# Reading the interface of a ThsB minibinder

The starting design is a 63-residue minibinder modelled against the Thoeris protein ThsB TIR-like domain-containing protein.

Target sequence: MPTRKRLFVSFDYDNDETLKTFLIGQSKHDDTPFDVADASVKEHLTGDWQGKVRERIRRADVVCVLCGTRTHTANGVSIEYSIAKQLGKPLFLLKGYRDADCTRPKGAESEKMYNWTWENLKTLIHGGR

Starting binder sequence: MKKKLSKKEIKKVVILAMAEYARKNGGSGPSIKFIAKILKEFEKNGSPDEDEVEKKVIKILSQ

A model of the two together, with the target as the first chain:
């Protein structure tokens, strides 16, 4: 039986909600081997949003960073990336727009940014690199 | 009578329909330019419901 992976989707909440929505739309079929279980929320300067985000990432099997054109300025994404690394979570960066120059979150400058195709997405979610 | 969609809701339905179509046809990520082109088609057309938006997106994409 195929194992469905629980995906945490990290994205620039203020600029790139379109990317998250597009991923959800691609995943709406019964044969999809993953669930979008959690996603970035709007960060707050105060409060325990990082603790809540850490718990959501801990519950996920894998983290997908959707890279938009301003992701390097998205502090929430940089924090989510750092948390995933601290927890030892599998993680990959996906190029969000096929016709734009997409950027990496701060701290992830050496990470490979993968092209967004359905086959790449399935492989990456299940641990292939 | 089906609910008429706000401008924000139309955008969401457009993006979801494009993503589902892309999945069936190779599964690429989105194009910024193509999203803008499709959304412009809805600026003139009042307040459609969800089914009307989905049908029009599929028609545009299949041309």
């Amino acid at each position: 039986m195929p194992t469905r992976k629980r995906l945490f989707v990290s994205f620039d909440y203020d600029n790139d909600e379109t990317l998250k929505t597009f991923l959800i739309g691609q995943s709406k079929h019964d044969d999809t081997p993953f669930d979008v279980a959690d996603a970035s929320v709007k960060e707050h300067l105060t409060g325990d949003w990082q603790g809540k985000v850490r718990e959501r990432i801990r519950r996920a099997d894998v983290v997908c960073v959707l890279c938009g054109t301003r992701t390097h300025t998205a502090n929430g994404v940089s924090i989510e990336y750092s948390i995933a690394k601290q927890l030892g979570k599998p993680l990959f960066l996906l190029k969000g727009y096929r016709d734009a120059d997409c950027t990496r979150p701060k701290g992830a400058e050496s990470e490979k940014m993968y092209n967004w195709t359905w086959e790449n997405l399935k492989t990456l979610i299940h641990g292939g690199r | 009578m089906k609910k008429k969609l706000s401008k924000k809701e139309i955008k969401k339905v457009v993006i979801l329909a494009m993503a589902e179509y892309a999945r069936k046809n190779g599964g690429s990520g989105p194009s910024i330019k193509f999203i803008a082109k499709i959304l412009k088609e809805f600026e003139k057309n009042g307040s459609p419901d969800e089914d009307e938006v989905e049908k029009k997106v599929i028609k545009i994409l299949s041309q």

The binder's first helix lies along a target helix bearing T18, T21, F22, G25 and Q26. A glycine-rich binder loop then runs past the target's W118, W116 and R98, and the second binder helix begins beside the target's Y97 and D99.

Every structure here, and every gain, loss or unchanged result, is a computational estimate rather than a measurement. Each candidate is built on and compared with the template, the best design so far.

## I15W

What happens if the first helix carries tryptophan in place of I15?

Prediction: A large loss. Isoleucine rests against the target's T18, T21 and F22, whereas tryptophan keeps only T18. The rigid indole probably cannot settle where the compact side chain fits.

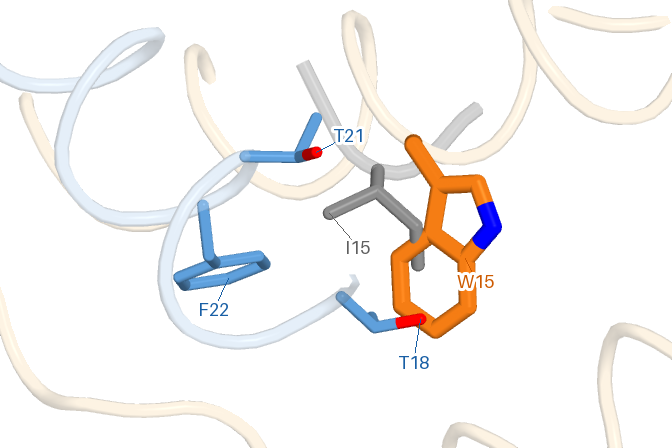
I15W near target T18, T21 and F22, with the old side chain in gray, the new one in orange and target residues in blue. Only one of the repeated predictions is pictured each time, with dashes for its possible hydrogen bonds; the text goes by what most predictions agree on, which may be fewer bonds.

## R23Y

Can tyrosine stand in for arginine, further along that helix?

Prediction: The substitution is tolerated, and the template stays. Arginine's salt bridge to target D31 and hydrogen bonds to target Q26 and T32 disappear. Tyrosine hydrogen-bonds to D31 and still lies against target H29 and W118, which may compensate.

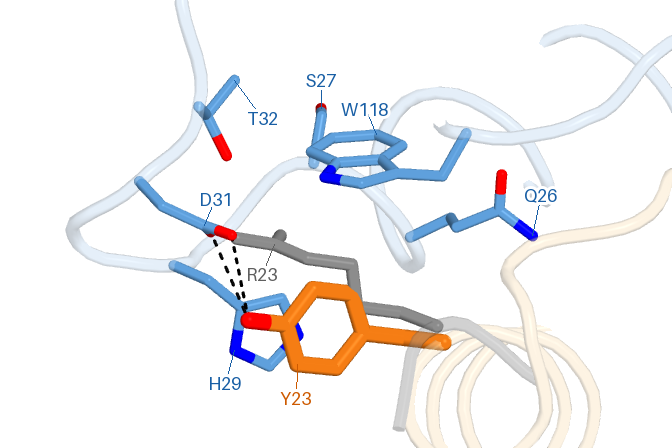
R23Y with target Q26, H29, D31, T32 and W118.

## I32Q

How does glutamine fare at the start of the second helix?

Prediction: Affinity is higher, and I32Q enters the template. Both residues touch target Y97 and bond through their backbone to target D99, so local contacts do not explain the gain. Elsewhere, binder G26 acquires a backbone hydrogen bond with target W118.

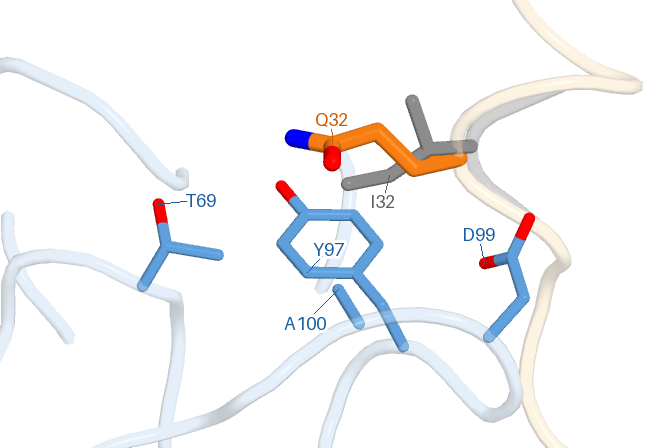
I32Q with target T69, Y97, D99 and A100.

## A19G

What does removing a methyl group from the first helix do?

Prediction: It is advantageous, and A19G is carried forward. Alanine presses against target F22 and G25, which glycine only grazes. Binder R23 loses its bond to the backbone of target Q26, but binder L16 now reaches target I24 and binder M18 reaches target F22. Glycine usually destabilizes helices, yet here it may let two helices nestle closer.

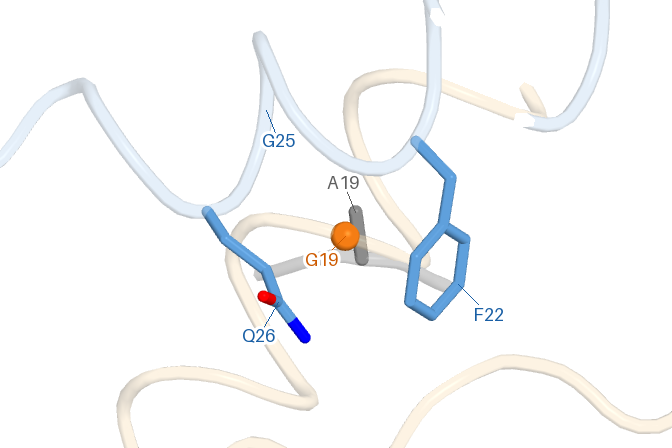
A19G with target F22, G25 and Q26.

## E20S

Does shortening the neighboring glutamate to serine matter?

Prediction: Affinity is essentially unchanged, so the template keeps E20. Glutamate only skims the target, while serine hydrogen-bonds to target H29 through its side chain and backbone. New hydrogen bonds need not pay off, since they often replace bonds to water.

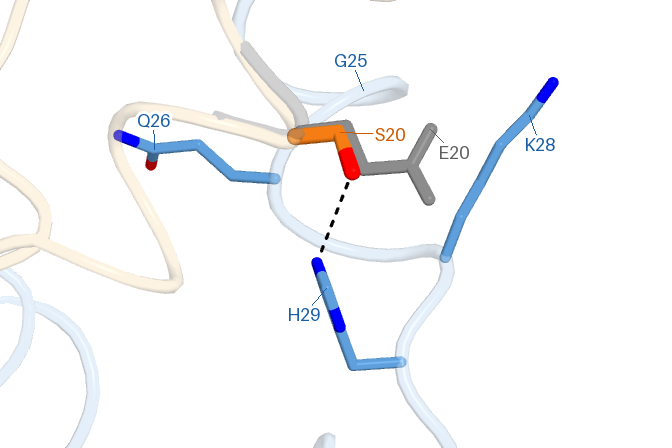
E20S with target G25, Q26, K28 and H29.

## R23I

What if position 23 becomes purely hydrophobic?

Prediction: This is tolerated, without displacing the template. Isoleucine gives up the salt bridge to target D31 but retains contact with target Q26, H29 and W118. Together with R23Y, this suggests that covering that patch matters more than charge.

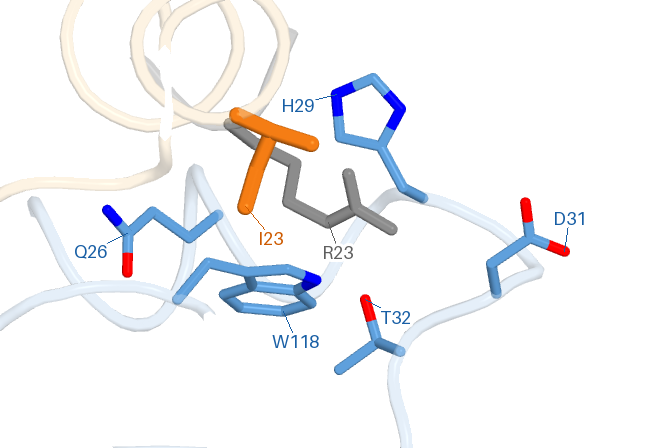
R23I with target Q26, H29, D31, T32 and W118.

## P30Q

How does the loop respond to glutamine in place of proline?

Prediction: The candidate is expected to be a far weaker binder. Proline sits against target L19, F22 and W116, with a backbone bond to target R98. Glutamine merely brushes target T18, the pose shifts, and binder I15 and L16 lose contacts. The proline ring likely both fills a hydrophobic hollow and holds the loop in shape.

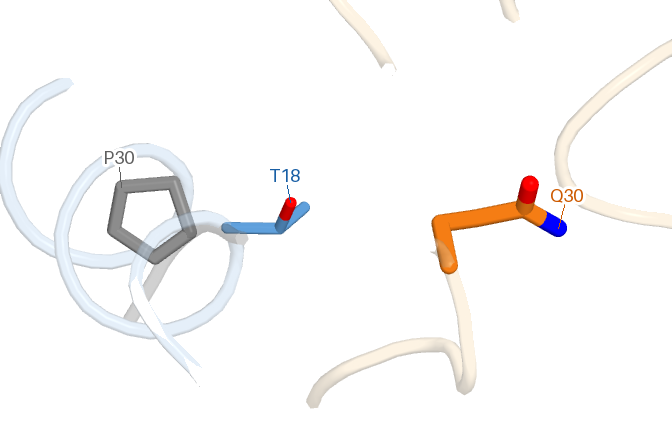
P30Q near target T18, with the earlier binder superimposed on the candidate's pose.

## M18Q

Can a polar side chain of similar length replace methionine?

Prediction: Affinity is lower. Glutamine still meets target F22, but an amide is probably a poorer partner for that aromatic ring. Binder G27 and S28 also lose their backbone bonds to the target, which new bonds from binder E20 and R23 apparently do not offset.

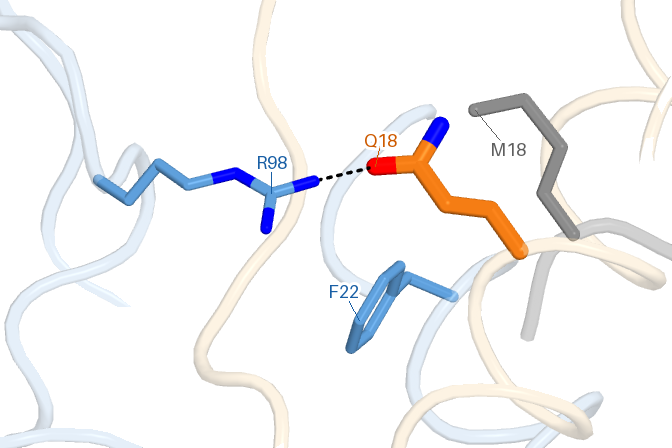
M18Q with target F22 and R98.

## I15N/G26A

What follows from asparagine in the first helix together with alanine in the loop?

Prediction: The pair is severely damaging. Asparagine hydrogen-bonds to target T18 but leaves target T21 and F22. Alanine adds contact with target H29 and W118, while binder G27 loses its backbone bond to W118. The loss at position 15 echoes I15W, although neither substitution can be blamed alone.

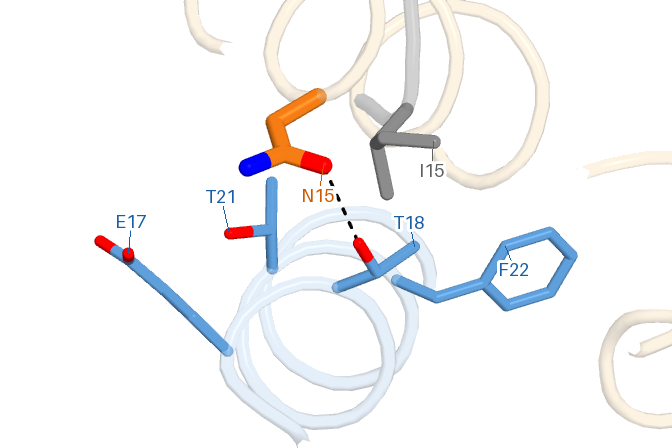
I15N with target E17, T18, T21 and F22.

## G19H/G29V

What happens when two glycines acquire side chains?

Prediction: Affinity is far lower. The model cannot place this binder reliably, so there are no new contacts to read. In the template, binder G19 faces the target helix and binder G29 makes backbone bonds to target R98 and W116. Crowding at either site is plausible.

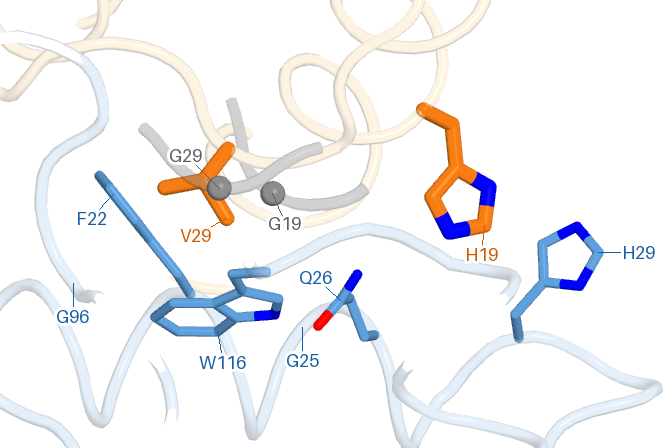
G19H and G29V with target F22, G25, Q26, H29, G96 and W116.

## S28E

How does a negative charge fare within the loop?

Prediction: The effect is neutral, and the template stands. Either residue bonds to target Q26 through its backbone, so the side chain appears to matter little.

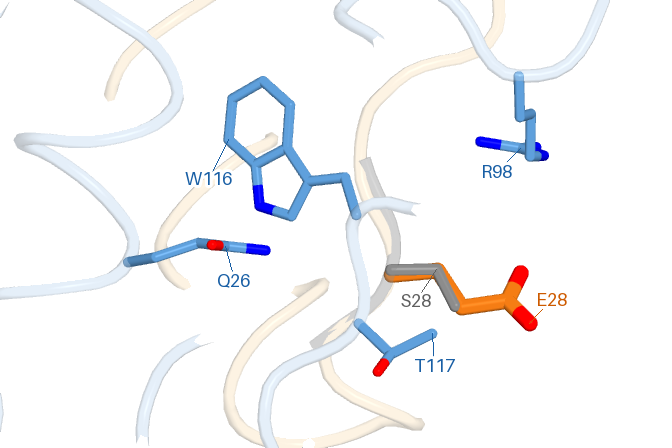
S28E with target Q26, R98, W116 and T117.

## K33Y

And an aromatic ring in place of lysine in the second helix?

Prediction: There is no appreciable change, so K33 stays. Its link to target D99 is a backbone hydrogen bond, which tyrosine supplies equally well.

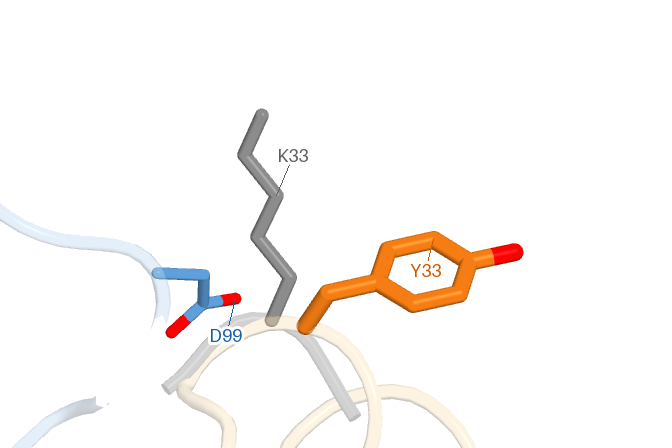
K33Y with target D99.

## Q32S

What does serine offer at position 32?

Prediction: It performs about as well as glutamine, which remains in the template. Serine preserves the contact with target Y97 and the backbone bond to target D99. Its hydroxyl also bonds to D99, with no evident benefit.

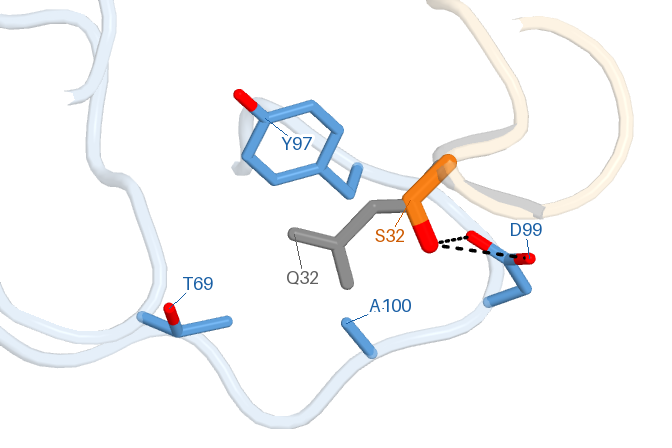
Q32S with target T69, Y97, D99 and A100.

## G19S

How does serine compare with glycine at position 19?

Prediction: A weaker binder is expected. Serine contacts target F22 and G25, as alanine did, and the contacts that binder L16 and M18 gained with glycine vanish. Even a small side chain seems to prop the helices apart.

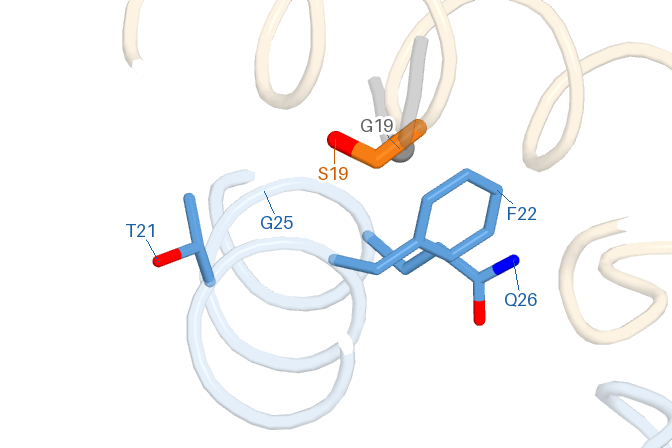
G19S with target T21, F22, G25 and Q26.

## S31K

What about lysine at the end of the loop?

Prediction: It is tolerated but not adopted. Serine's hydrogen bond to target D99 gives way to lysine lying along target R98 and D99. The added contact, including binder S28 against R98, may balance the repulsion between lysine and arginine.

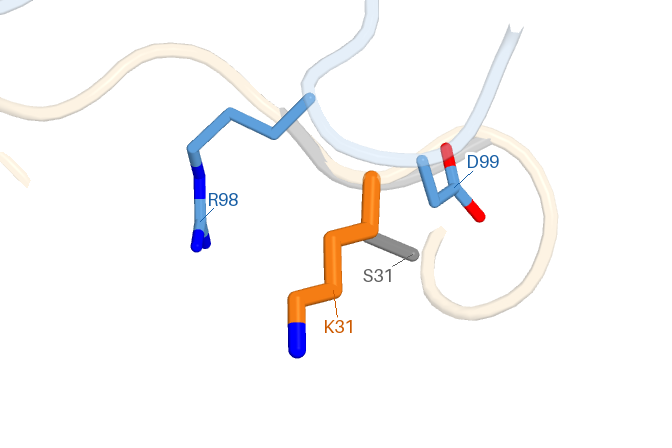
S31K with target R98 and D99.

## Q32M

Does it matter if position 32 turns hydrophobic again?

Prediction: Affinity holds level, and the template is unchanged. Methionine keeps the same contacts with target Y97 and D99. Since glutamine, serine and methionine fare alike, polarity is unlikely to explain the gain over isoleucine. Losing its branch next to the backbone may matter instead.

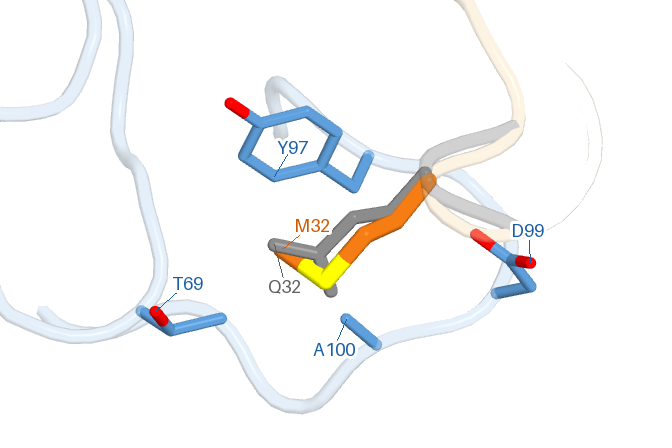
Q32M with target T69, Y97, D99 and A100.

## E20S/A22S

What do two serines in the first helix do together?

Prediction: A gain, and both join the template. Binder S20 bonds to target H29 and, backbone to backbone, to target G25. Binder S22 keeps alanine's contact with target F22 and adds a hydrogen bond to target Q26, while binder R23 recovers its bond to the Q26 backbone. E20S alone was neutral, which points to A22S, either by itself or in cooperation with E20S.

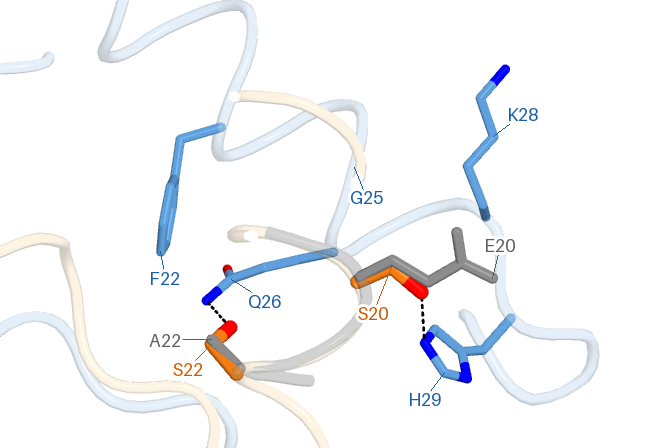
E20S and A22S with target F22, G25, Q26, K28 and H29.

## L16I

Does the interface distinguish leucine from its isomer?

Prediction: Affinity is about the same, and L16 stays. Isoleucine keeps target T21 and exchanges target I24 for G25, apparently an even trade.

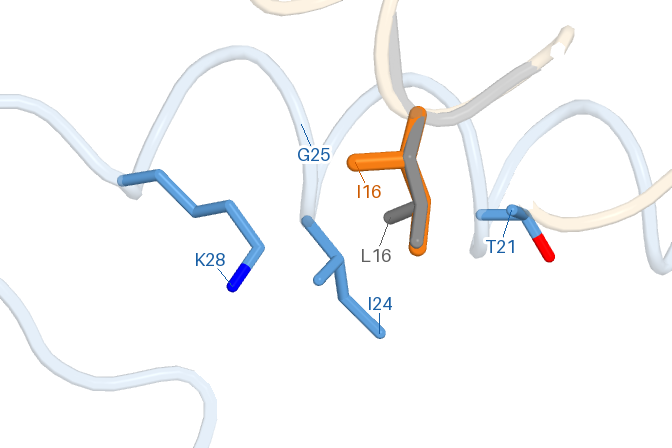
L16I with target T21, I24, G25 and K28.

## R23Q/G29R

What if arginine leaves the helix and appears in the loop?

Prediction: A large loss results. Binder Q23 hydrogen-bonds to target H29 but lacks the salt bridge to target D31. Binder R29 lies against target F22, Y97 and W116, forfeiting glycine's backbone bonds to target R98 and W116. Binder S20 and G27 lose bonds too. Position 23 accepted other substitutions, so G29R is the likelier cause, though it is not tested alone.

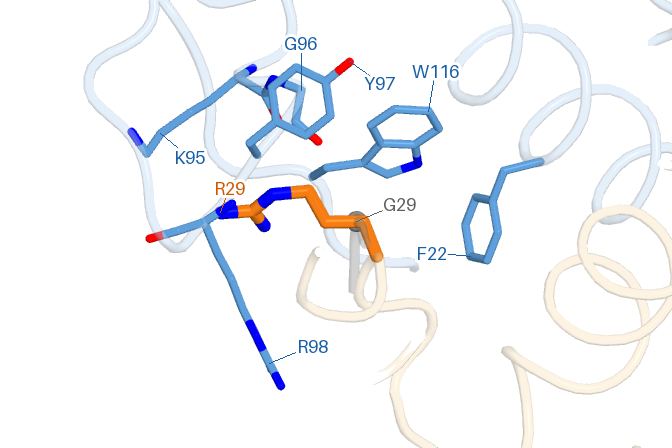
G29R with target F22, K95, G96, Y97, R98 and W116.

## The final design

The best design carries A19G/E20S/A22S/I32Q. Its predicted affinity is far higher than the starting design's, and its interface is modelled with confidence.

Final binder sequence: MKKKLSKKEIKKVVILAMGSYSRKNGGSGPSQKFIAKILKEFEKNGSPDEDEVEKKVIKILSQ

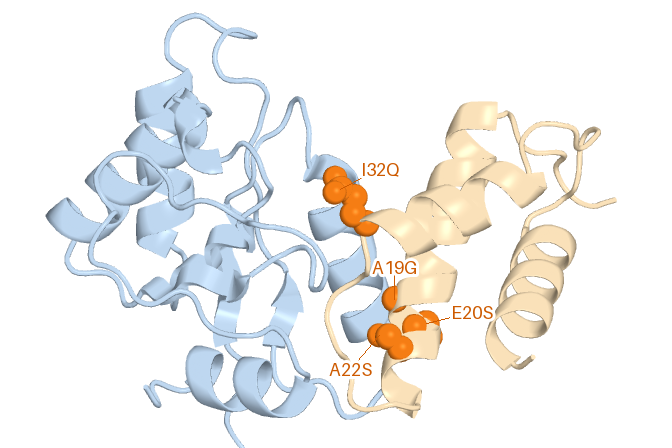
The final complex, with the target in pale blue, the binder in pale orange and side chains that differ from the start as orange spheres.

## What this target wants from a binder

The predictions favor hydrophobic side chains around target F22: compact isoleucine at binder position 15, methionine at 18 and proline at 30. Leucine or isoleucine suits position 16. Between the helices, they favor glycine at 19, flanked by serines at 20 and 22 that bond to target H29 and Q26.

The binder loop holds target Q26, R98, W116 and W118 largely through its backbone. Keeping its glycines is the cautious choice, particularly G29, although they were replaced only in paired substitutions. Binder position 23 accepts arginine, tyrosine or isoleucine against target H29 and W118. Position 32 does better with glutamine, serine or methionine than with isoleucine, and positions 28, 31 and 33 tolerate the changes tried.

The predictions argue against tryptophan at binder position 15, an amide at 18, a side chain at 19, and any substitution that pulls the loop's backbone away from the target.